Side-chain swaps in a minibinder against ribosomal protein uL5

A phenylalanine on one helix of uL5, a protein of the bacterial large ribosomal subunit, lay among leucines, a methionine and charged residues at the site addressed by this 66-residue helical minibinder. Every structure and every verdict on binding came from computation rather than measurement.

Target sequence: MIITKEIFFSVVVPDLKKKLGYKNNMQVPQIKKVVINIGMGAMAHEKDLVESVRDELALLSGQKPALARARKAISNFKIRIGVPVGYKVTLRGKRMYEFLAMLINFAMPRIRDFRGVSKSAFDEQGNYSLGIKEQTIFPTLNLDKAPKIHGLDVCIVTSAKSKDEGIVLLEAMGMPFTKKQVGD

Starting binder: SRRERRREAYEIAKAILREVFERRGFKVSEETIERMARMAAFFWIFFGDASNIEEFREELKKRFLQ

Modelled complex:
Amino acid sequence: MIITKEIFFSVVVPDLKKKLGYKNNMQVPQIKKVVINIGMGAMAHEKDLVESVRDELALLSGQKPALARARKAISNFKIRIGVPVGYKVTLRGKRMYEFLAMLINFAMPRIRDFRGVSKSAFDEQGNYSLGIKEQTIFPTLNLDKAPKIHGLDVCIVTSAKSKDEGIVLLEAMGMPFTKKQVGD
Amino acid sequence: SRRERRREAYEIAKAILREVFERRGFKVSEETIERMARMAAFFWIFFGDASNIEEFREELKKRFLQ
Repeated sequence: MIITKEIFFSVVVPDLKKKLGYKNNMQVPQIKKVVINIGMGAMAHEKDLVESVRDELALLSGQKPALARARKAISNFKIRIGVPVGYKVTLRGKRMYEFLAMLINFAMPRIRDFRGVSKSAFDEQGNYSLGIKEQTIFPTLNLDKAPKIHGLDVCIVTSAKSKDEGIVLLEAMGMPFTKKQVGD
Repeated sequence: SRRERRREAYEIAKAILREVFERRGFKVSEETIERMARMAAFFWIFFGDASNIEEFREELKKRFLQ
């Protein structure tokens, strides 16, 4: 289901309010922002790729992306501390909901051998972290293409007060959490 | 090129998303459709098979119109 900002407040918030037993819309957990980090790794020296990623993220976010730099040396990829390895943007408001809708409903279902995302990726603050990396990029060799982006990290910052509240919120957004039991 | 395929994917995604929102009866701005189409094209070009635009079209229909 595509959930825009308008649909979130008109459809999802009333449903969450009922599910969580709240009486005031301000009690209902919301998504505050989404932080996106696109990793290029060893491909960060490919000028055409770097510029393409920067330009696309600028278009998606309406802002200039921040350079993400290596915090730790990675000798196998010849990456030193401080070397640019990706780009980072923060999405809020309408763009945030629009991005999540496309991520959940279009991008994630296309992940090879996708079985859902872990419920355990919430932090103690109610934020959710999601990575799409090597498994998405490496399984298929396409010799007709320029090197692809090596990873997409998404941090979903919420106002949820607990992991359980965060799970209900993201399930209402359509987040495909893994099931622990076979329930066919 | 990647730029040409992205533009083609963007136009396809706009058309499909307009139909999706029309079928669901939700009013959305043209700006929303354009941004979401740009995001769909982004995911296809960078994380999908950029050379297969027919697959992109069918995948969007499968995900959003079925």

Each design made two swaps in the parent, meaning the best binder so far, which was initially the starting sequence.

1. Swapping in R38H and F56A gave a much weaker predicted binder. His38, on the binder's second helix, kept arginine's contact with target Leu59. On the third helix, Ala56 met target Arg110 instead of Phe106, which binder Phe64 also lost, suggesting that the aromatic cluster had loosened.

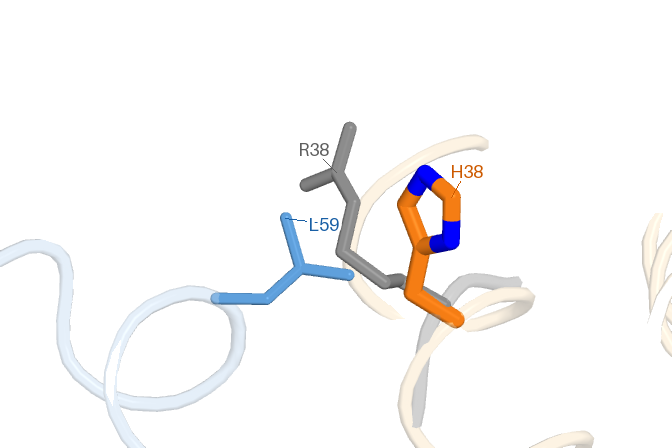
R38H beside target Leu59, with the old side chain gray, the new one orange and target residues blue. The close-ups each come from a single predicted structure, whose polar contacts are dashed; the text counts only contacts that most of the models share.

2. M36N with F47Y was flagged for a large predicted affinity loss. Binder Met36 had rested against target Glu98 and Met102, and Phe47 against Ile149 and Leu152. Both swaps brought polar groups to largely greasy contacts, but the complex could not be modelled reliably.

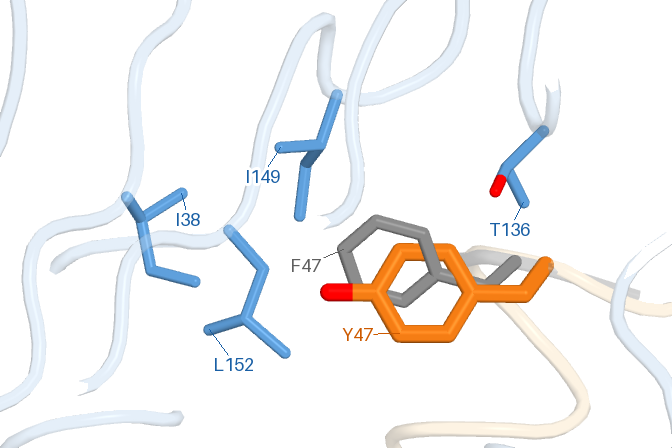
F47Y, laid onto the parent's pose, near target Ile149 and Leu152.

3. Assessed with F56W and F64A, the binder was predicted to underperform the parent badly. Trp56 met target Arg110 rather than Phe106. Phe64 had covered target Ile2, Met102, Asn105 and Phe106, whereas alanine only grazed Ile2. The pose moved, plausibly because this hydrophobic cover was gone.

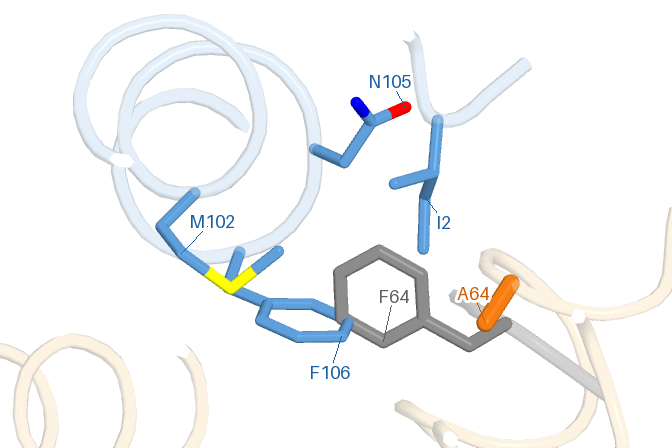
F64A with target Ile2, Met102, Asn105 and Phe106.

4. Carrying A50S and L60N, the binder was greatly impaired in predicted binding. Loop residue Ala50 had only brushed target Lys145, but Leu60 had lain against Phe106. Neither polar replacement held a contact, and in the shifted pose binder Phe43 also left target Phe106.

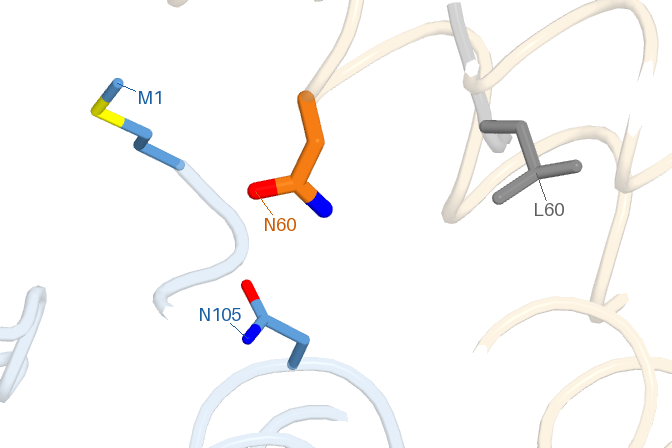
L60N, with the old binder laid onto the new pose, near target Met1 and Asn105.

5. With A40I and F47L swapped in, the predicted binder ended up stronger. Ile40 added target Met102 to alanine's contact with Phe106, while Leu47 left target Ile149 and Leu152 for Ala107, Arg110 and Ile132. The pose shifted, bringing binder Phe46 against target Ile132 and Lys133. The pair probably improved the hydrophobic fit, and this design became the parent.

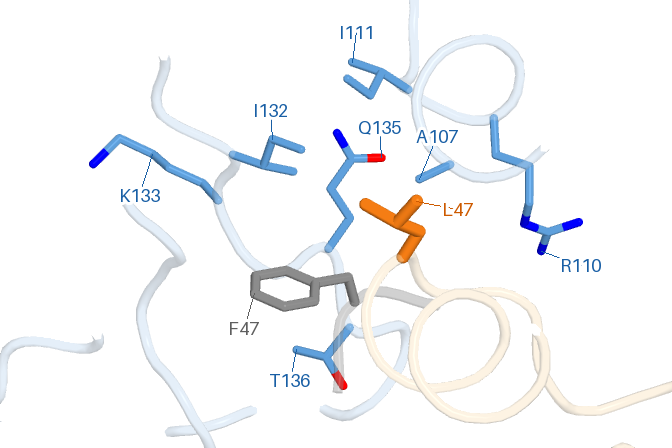
F47L with target Ala107, Arg110 and Ile132.

6. R24Y with W44L was flagged as probably neutral for predicted affinity. On the first helix, Arg24 had skimmed the target's N-terminus; tyrosine lay against Met1, Ile2 and Ile7 and hydrogen-bonded to the Ile2 backbone. Leu44 retained tryptophan's contact with target Phe106. The added contacts did not explain the tie, and the parent stayed.

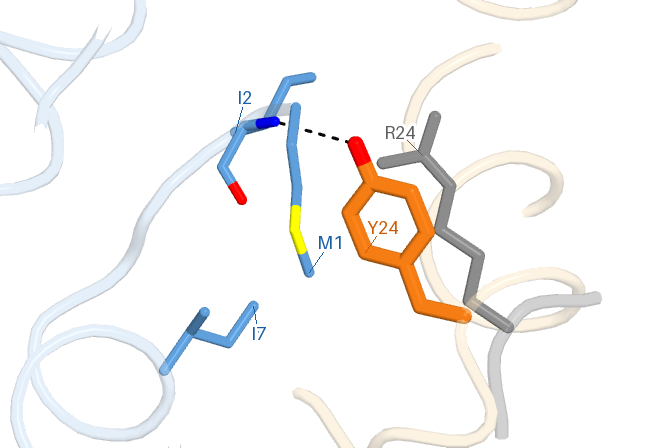
R24Y with target Met1, Ile2 and Ile7.

7. On assessment, R2K with F43Y fell far short of the parent in predicted binding. Binder Arg2 had been peripheral, but Phe43 had sat among target Phe99, Leu103, Phe106, Ala107 and Leu152. No dependable pose emerged, perhaps because this nonpolar pocket could not accommodate a hydroxyl.

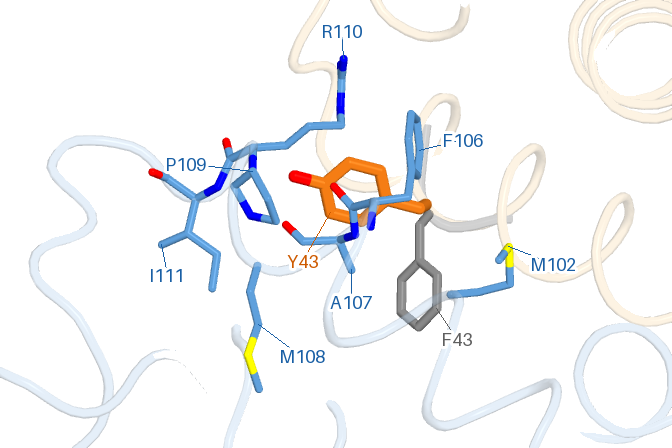
F43Y, laid onto the parent's pose, near target Met102, Phe106 and Ala107.

8. Bearing R6E and F43L, the binder was severely impaired in modelled binding. Glu6 lost arginine's salt bridge to target Glu56, now a like charge. Leu43 touched target Met102, Phe106 and Ala107 but no longer reached Phe99, Leu103 or Leu152. Either loss could have moved the pose.

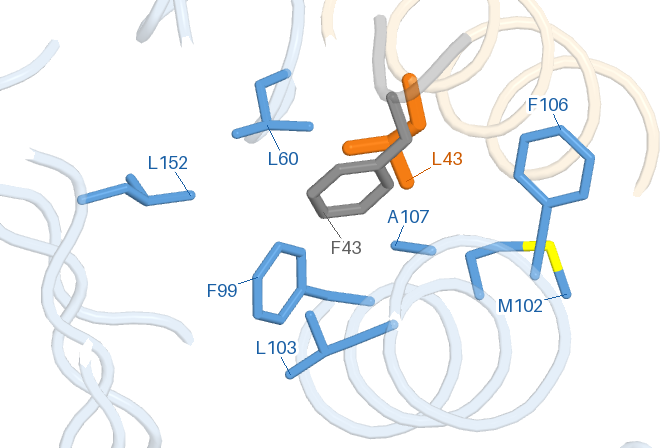
F43L among target Phe99, Leu103, Phe106 and Leu152.

9. Swapping in M36K and E59Q left a far weaker predicted binder, with no trustworthy pose. Lysine put a charge where methionine had met target Ile2, Glu98 and Met102, while glutamine removed the charge that had paired binder Glu59 with target Arg110.

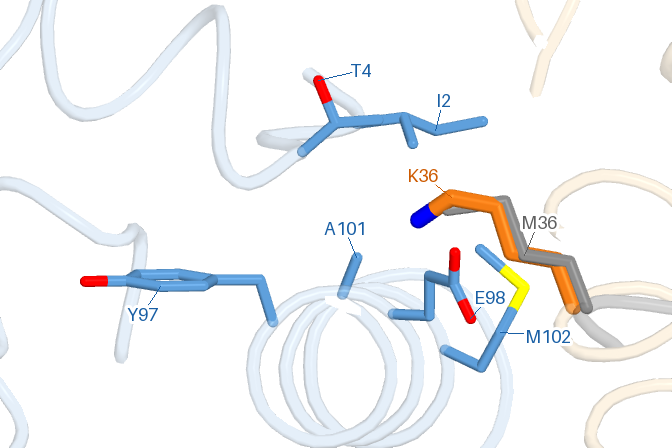
M36K, laid onto the parent's pose, near target Ile2, Glu98 and Met102.

10. E22K with R38Q was flagged as making little difference to predicted affinity. Binder position 22 held no lasting target contact either way, and position 38 only skirted target Leu59. These marginal sites apparently tolerated altered charge, and the parent was retained.

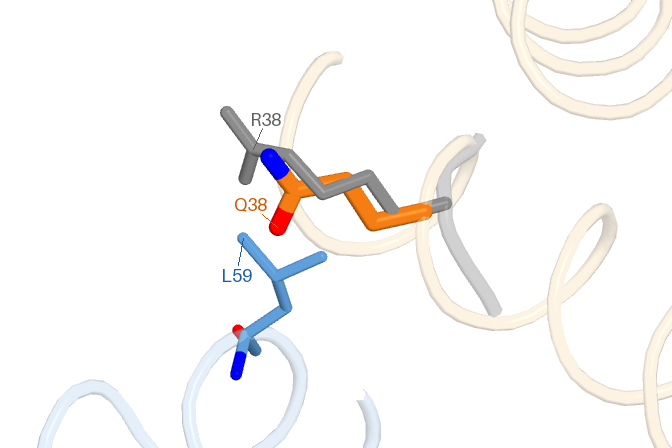
R38Q beside target Leu59.

11. Assessed with F46G and D49E, the binder lagged far behind the parent in the prediction. Phe46 had lain against target Ile132, Lys133, Glu134, Ile149, Gly151 and Leu152, with a backbone hydrogen bond to Gln135. Glycine, lacking a side chain, merely brushed the neighbouring loop in a shifted pose. Glu49 lost aspartate's faint contacts with target Arg110 and Ile137.

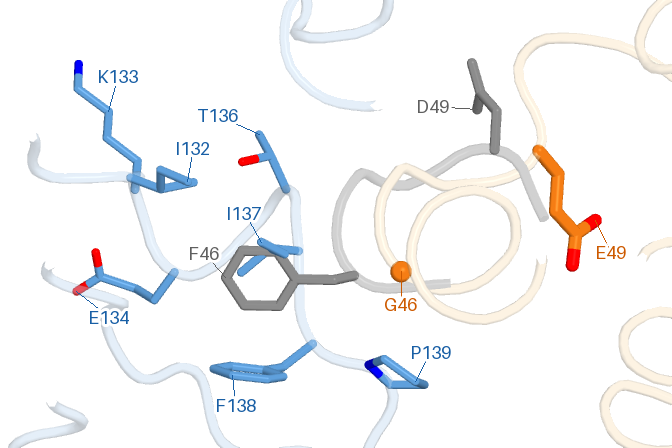
F46G and D49E near target Ile132, Lys133, Glu134 and Ile137.

12. Carrying M36H and L60F, the binder was heavily impaired in computed binding and could not be placed with confidence. Rigid rings replaced binder Met36 beside target Met102 and Leu60 beside target Phe106. Like asparagine and lysine, histidine may have been too polar for position 36.

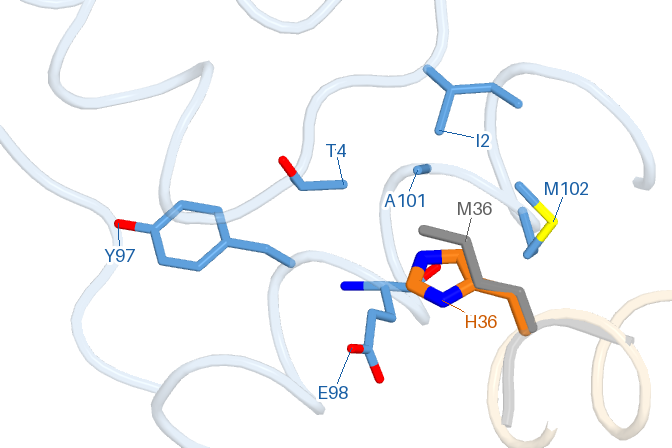
M36H, laid onto the parent's pose, near target Ile2, Glu98 and Met102.

13. With F46I and L60F swapped in, the predicted binder ended up much weaker. Phe60 still met target Phe106, but Ile46 only grazed target Thr136 and Ile149, and the pose shifted. A branched side chain seemed a poor substitute for the flat ring along the target's strands.

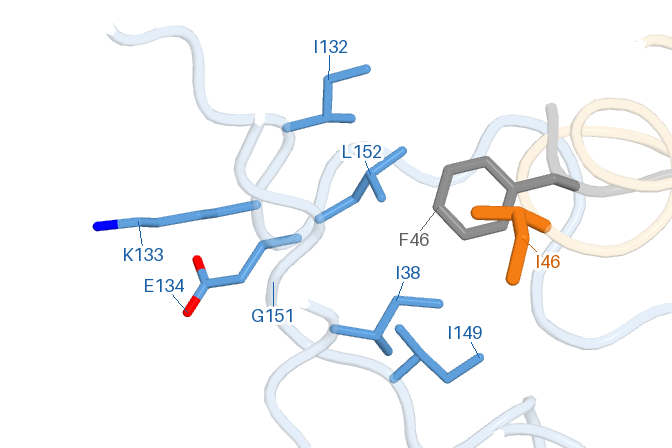
F46I with target Ile132, Lys133, Ile149 and Leu152.

14. I40Y with F46M was flagged for a steep predicted affinity loss, and its pose was uncertain. Tyrosine may have crowded target Met102 and Phe106, where isoleucine had fitted, while methionine removed the ring that had spanned target Ile132 and Leu152.

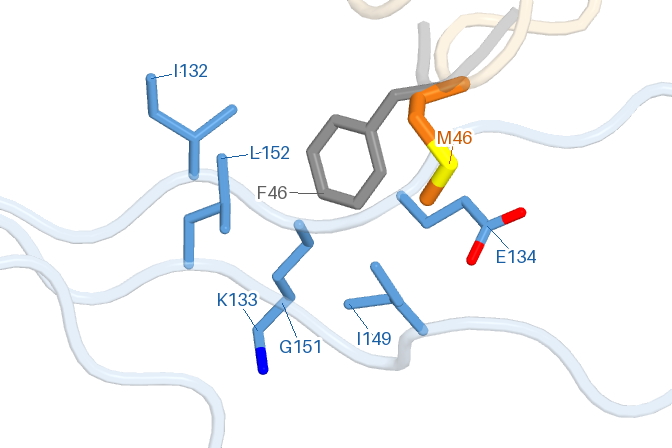
F46M, laid onto the parent's pose, near target Ile132, Ile149 and Leu152.

15. Assessed with R24Y and I40M, the binder was predicted to outperform the parent. Tyr24 again replaced arginine's glancing touch with packing against target Met1, Ile2 and Ile7 and a hydrogen bond to the Ile2 backbone. Flexible Met40 kept isoleucine's partners, target Met102 and Phe106. Since R24Y had tied alongside W44L, neither swap could be credited alone. This design became the parent.

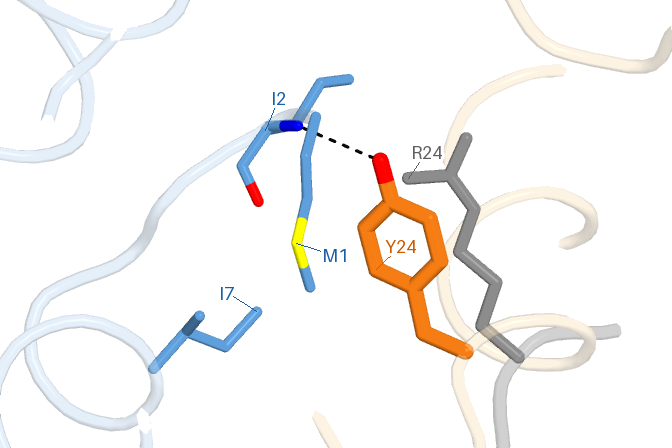
R24Y against target Met1, Ile2 and Ile7.

16. Carrying L47A and L60F, the binder was greatly impaired in expected binding. Leu47 had contacted target Ala107 and Gln135, with a backbone hydrogen bond to the latter; alanine only approached Arg110. Phe60 stayed on target Phe106, but binder Arg63 and Phe64 lost their hold on it, possibly through crowding.

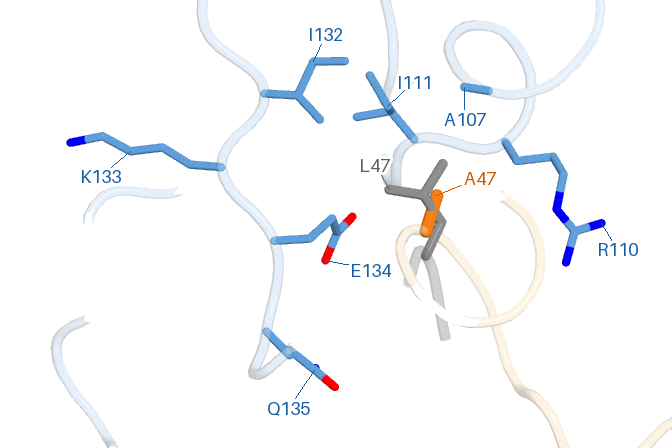
L47A near target Ala107, Arg110 and Gln135.

17. Swapping in M40I and I45W gave a weaker predicted binder. Ile40 retained target Met102 and Phe106, but Trp45 lost isoleucine's backbone hydrogen bond to target Thr136 and held no other contact. Undoing the earlier I40M, disturbing the loop contact, or both could have been responsible.

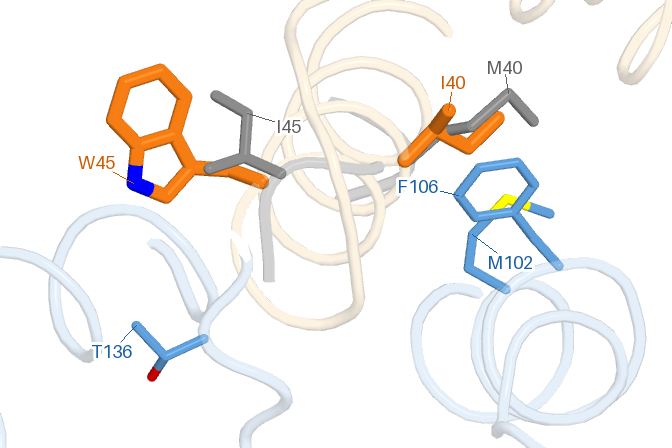
M40I and I45W with target Met102, Phe106 and Thr136.

18. Y24K with F43N was flagged for a major predicted affinity loss, with no reliable complex. Lysine removed the ring lying on the target's N-terminus, and asparagine offered a small polar amide to the greasy pocket around target Phe99, Leu103 and Leu152.

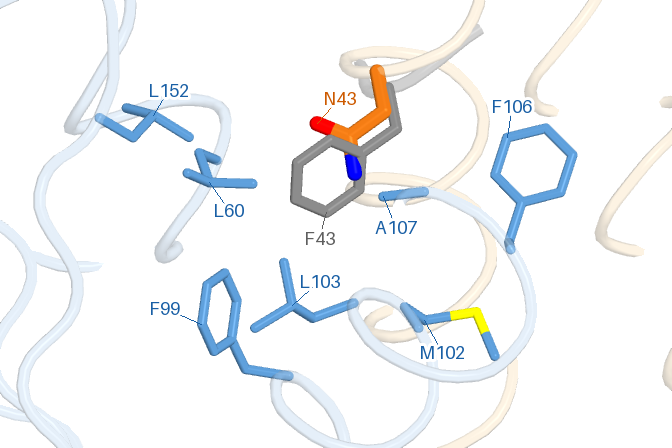
F43N, laid onto the parent's pose, among target Phe99, Leu103, Phe106 and Leu152.

Design 15 was the best overall, with a confidently modelled interface and better predicted binding than the start, from which it differed by R24Y, A40M and F47L.

Final binder: SRRERRREAYEIAKAILREVFERYGFKVSEETIERMARMMAFFWIFLGDASNIEEFREELKKRFLQ

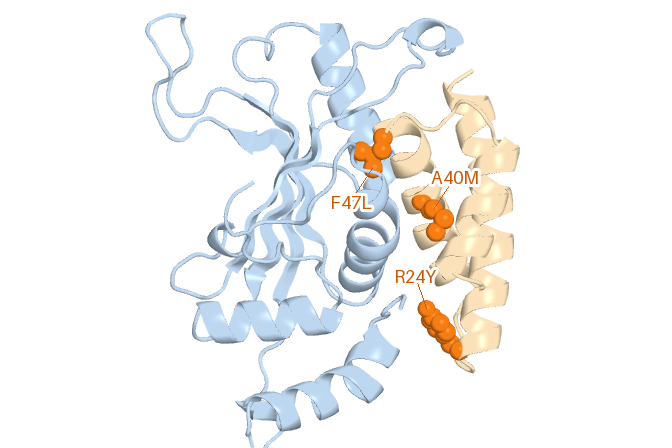
The final complex, with the target pale blue, the binder pale orange and the side chains changed from the start as orange spheres.

Because swaps came in pairs, preferences at single positions remained inferences. The predictions favored a hydrophobic core on the binder's second helix: phenylalanine at 43 in the pocket beside target Phe106, phenylalanine at 46 against the strands bearing Ile132 and Leu152, methionines at 36 and 40 on Met102, and leucine at 47 near Ala107. From the third helix, Phe56, Leu60 and Phe64 completed the cover over target Phe106. At the rim, the favored design placed Tyr24 on the target's N-terminus, hydrogen-bonded the backbone of residues 45 to 47 to target Gln135 and Thr136, and paired Arg6 with target Glu56 and Glu59 with target Arg110.

The predictions disfavored designs with polar residues at binder positions 36, 43 or 60, any tested replacement of Phe43 or Phe46, alanine at 47, 56 or 64, or an added ring at 40 or 60. Positions 22 and 38 appeared to leave room for polar variation.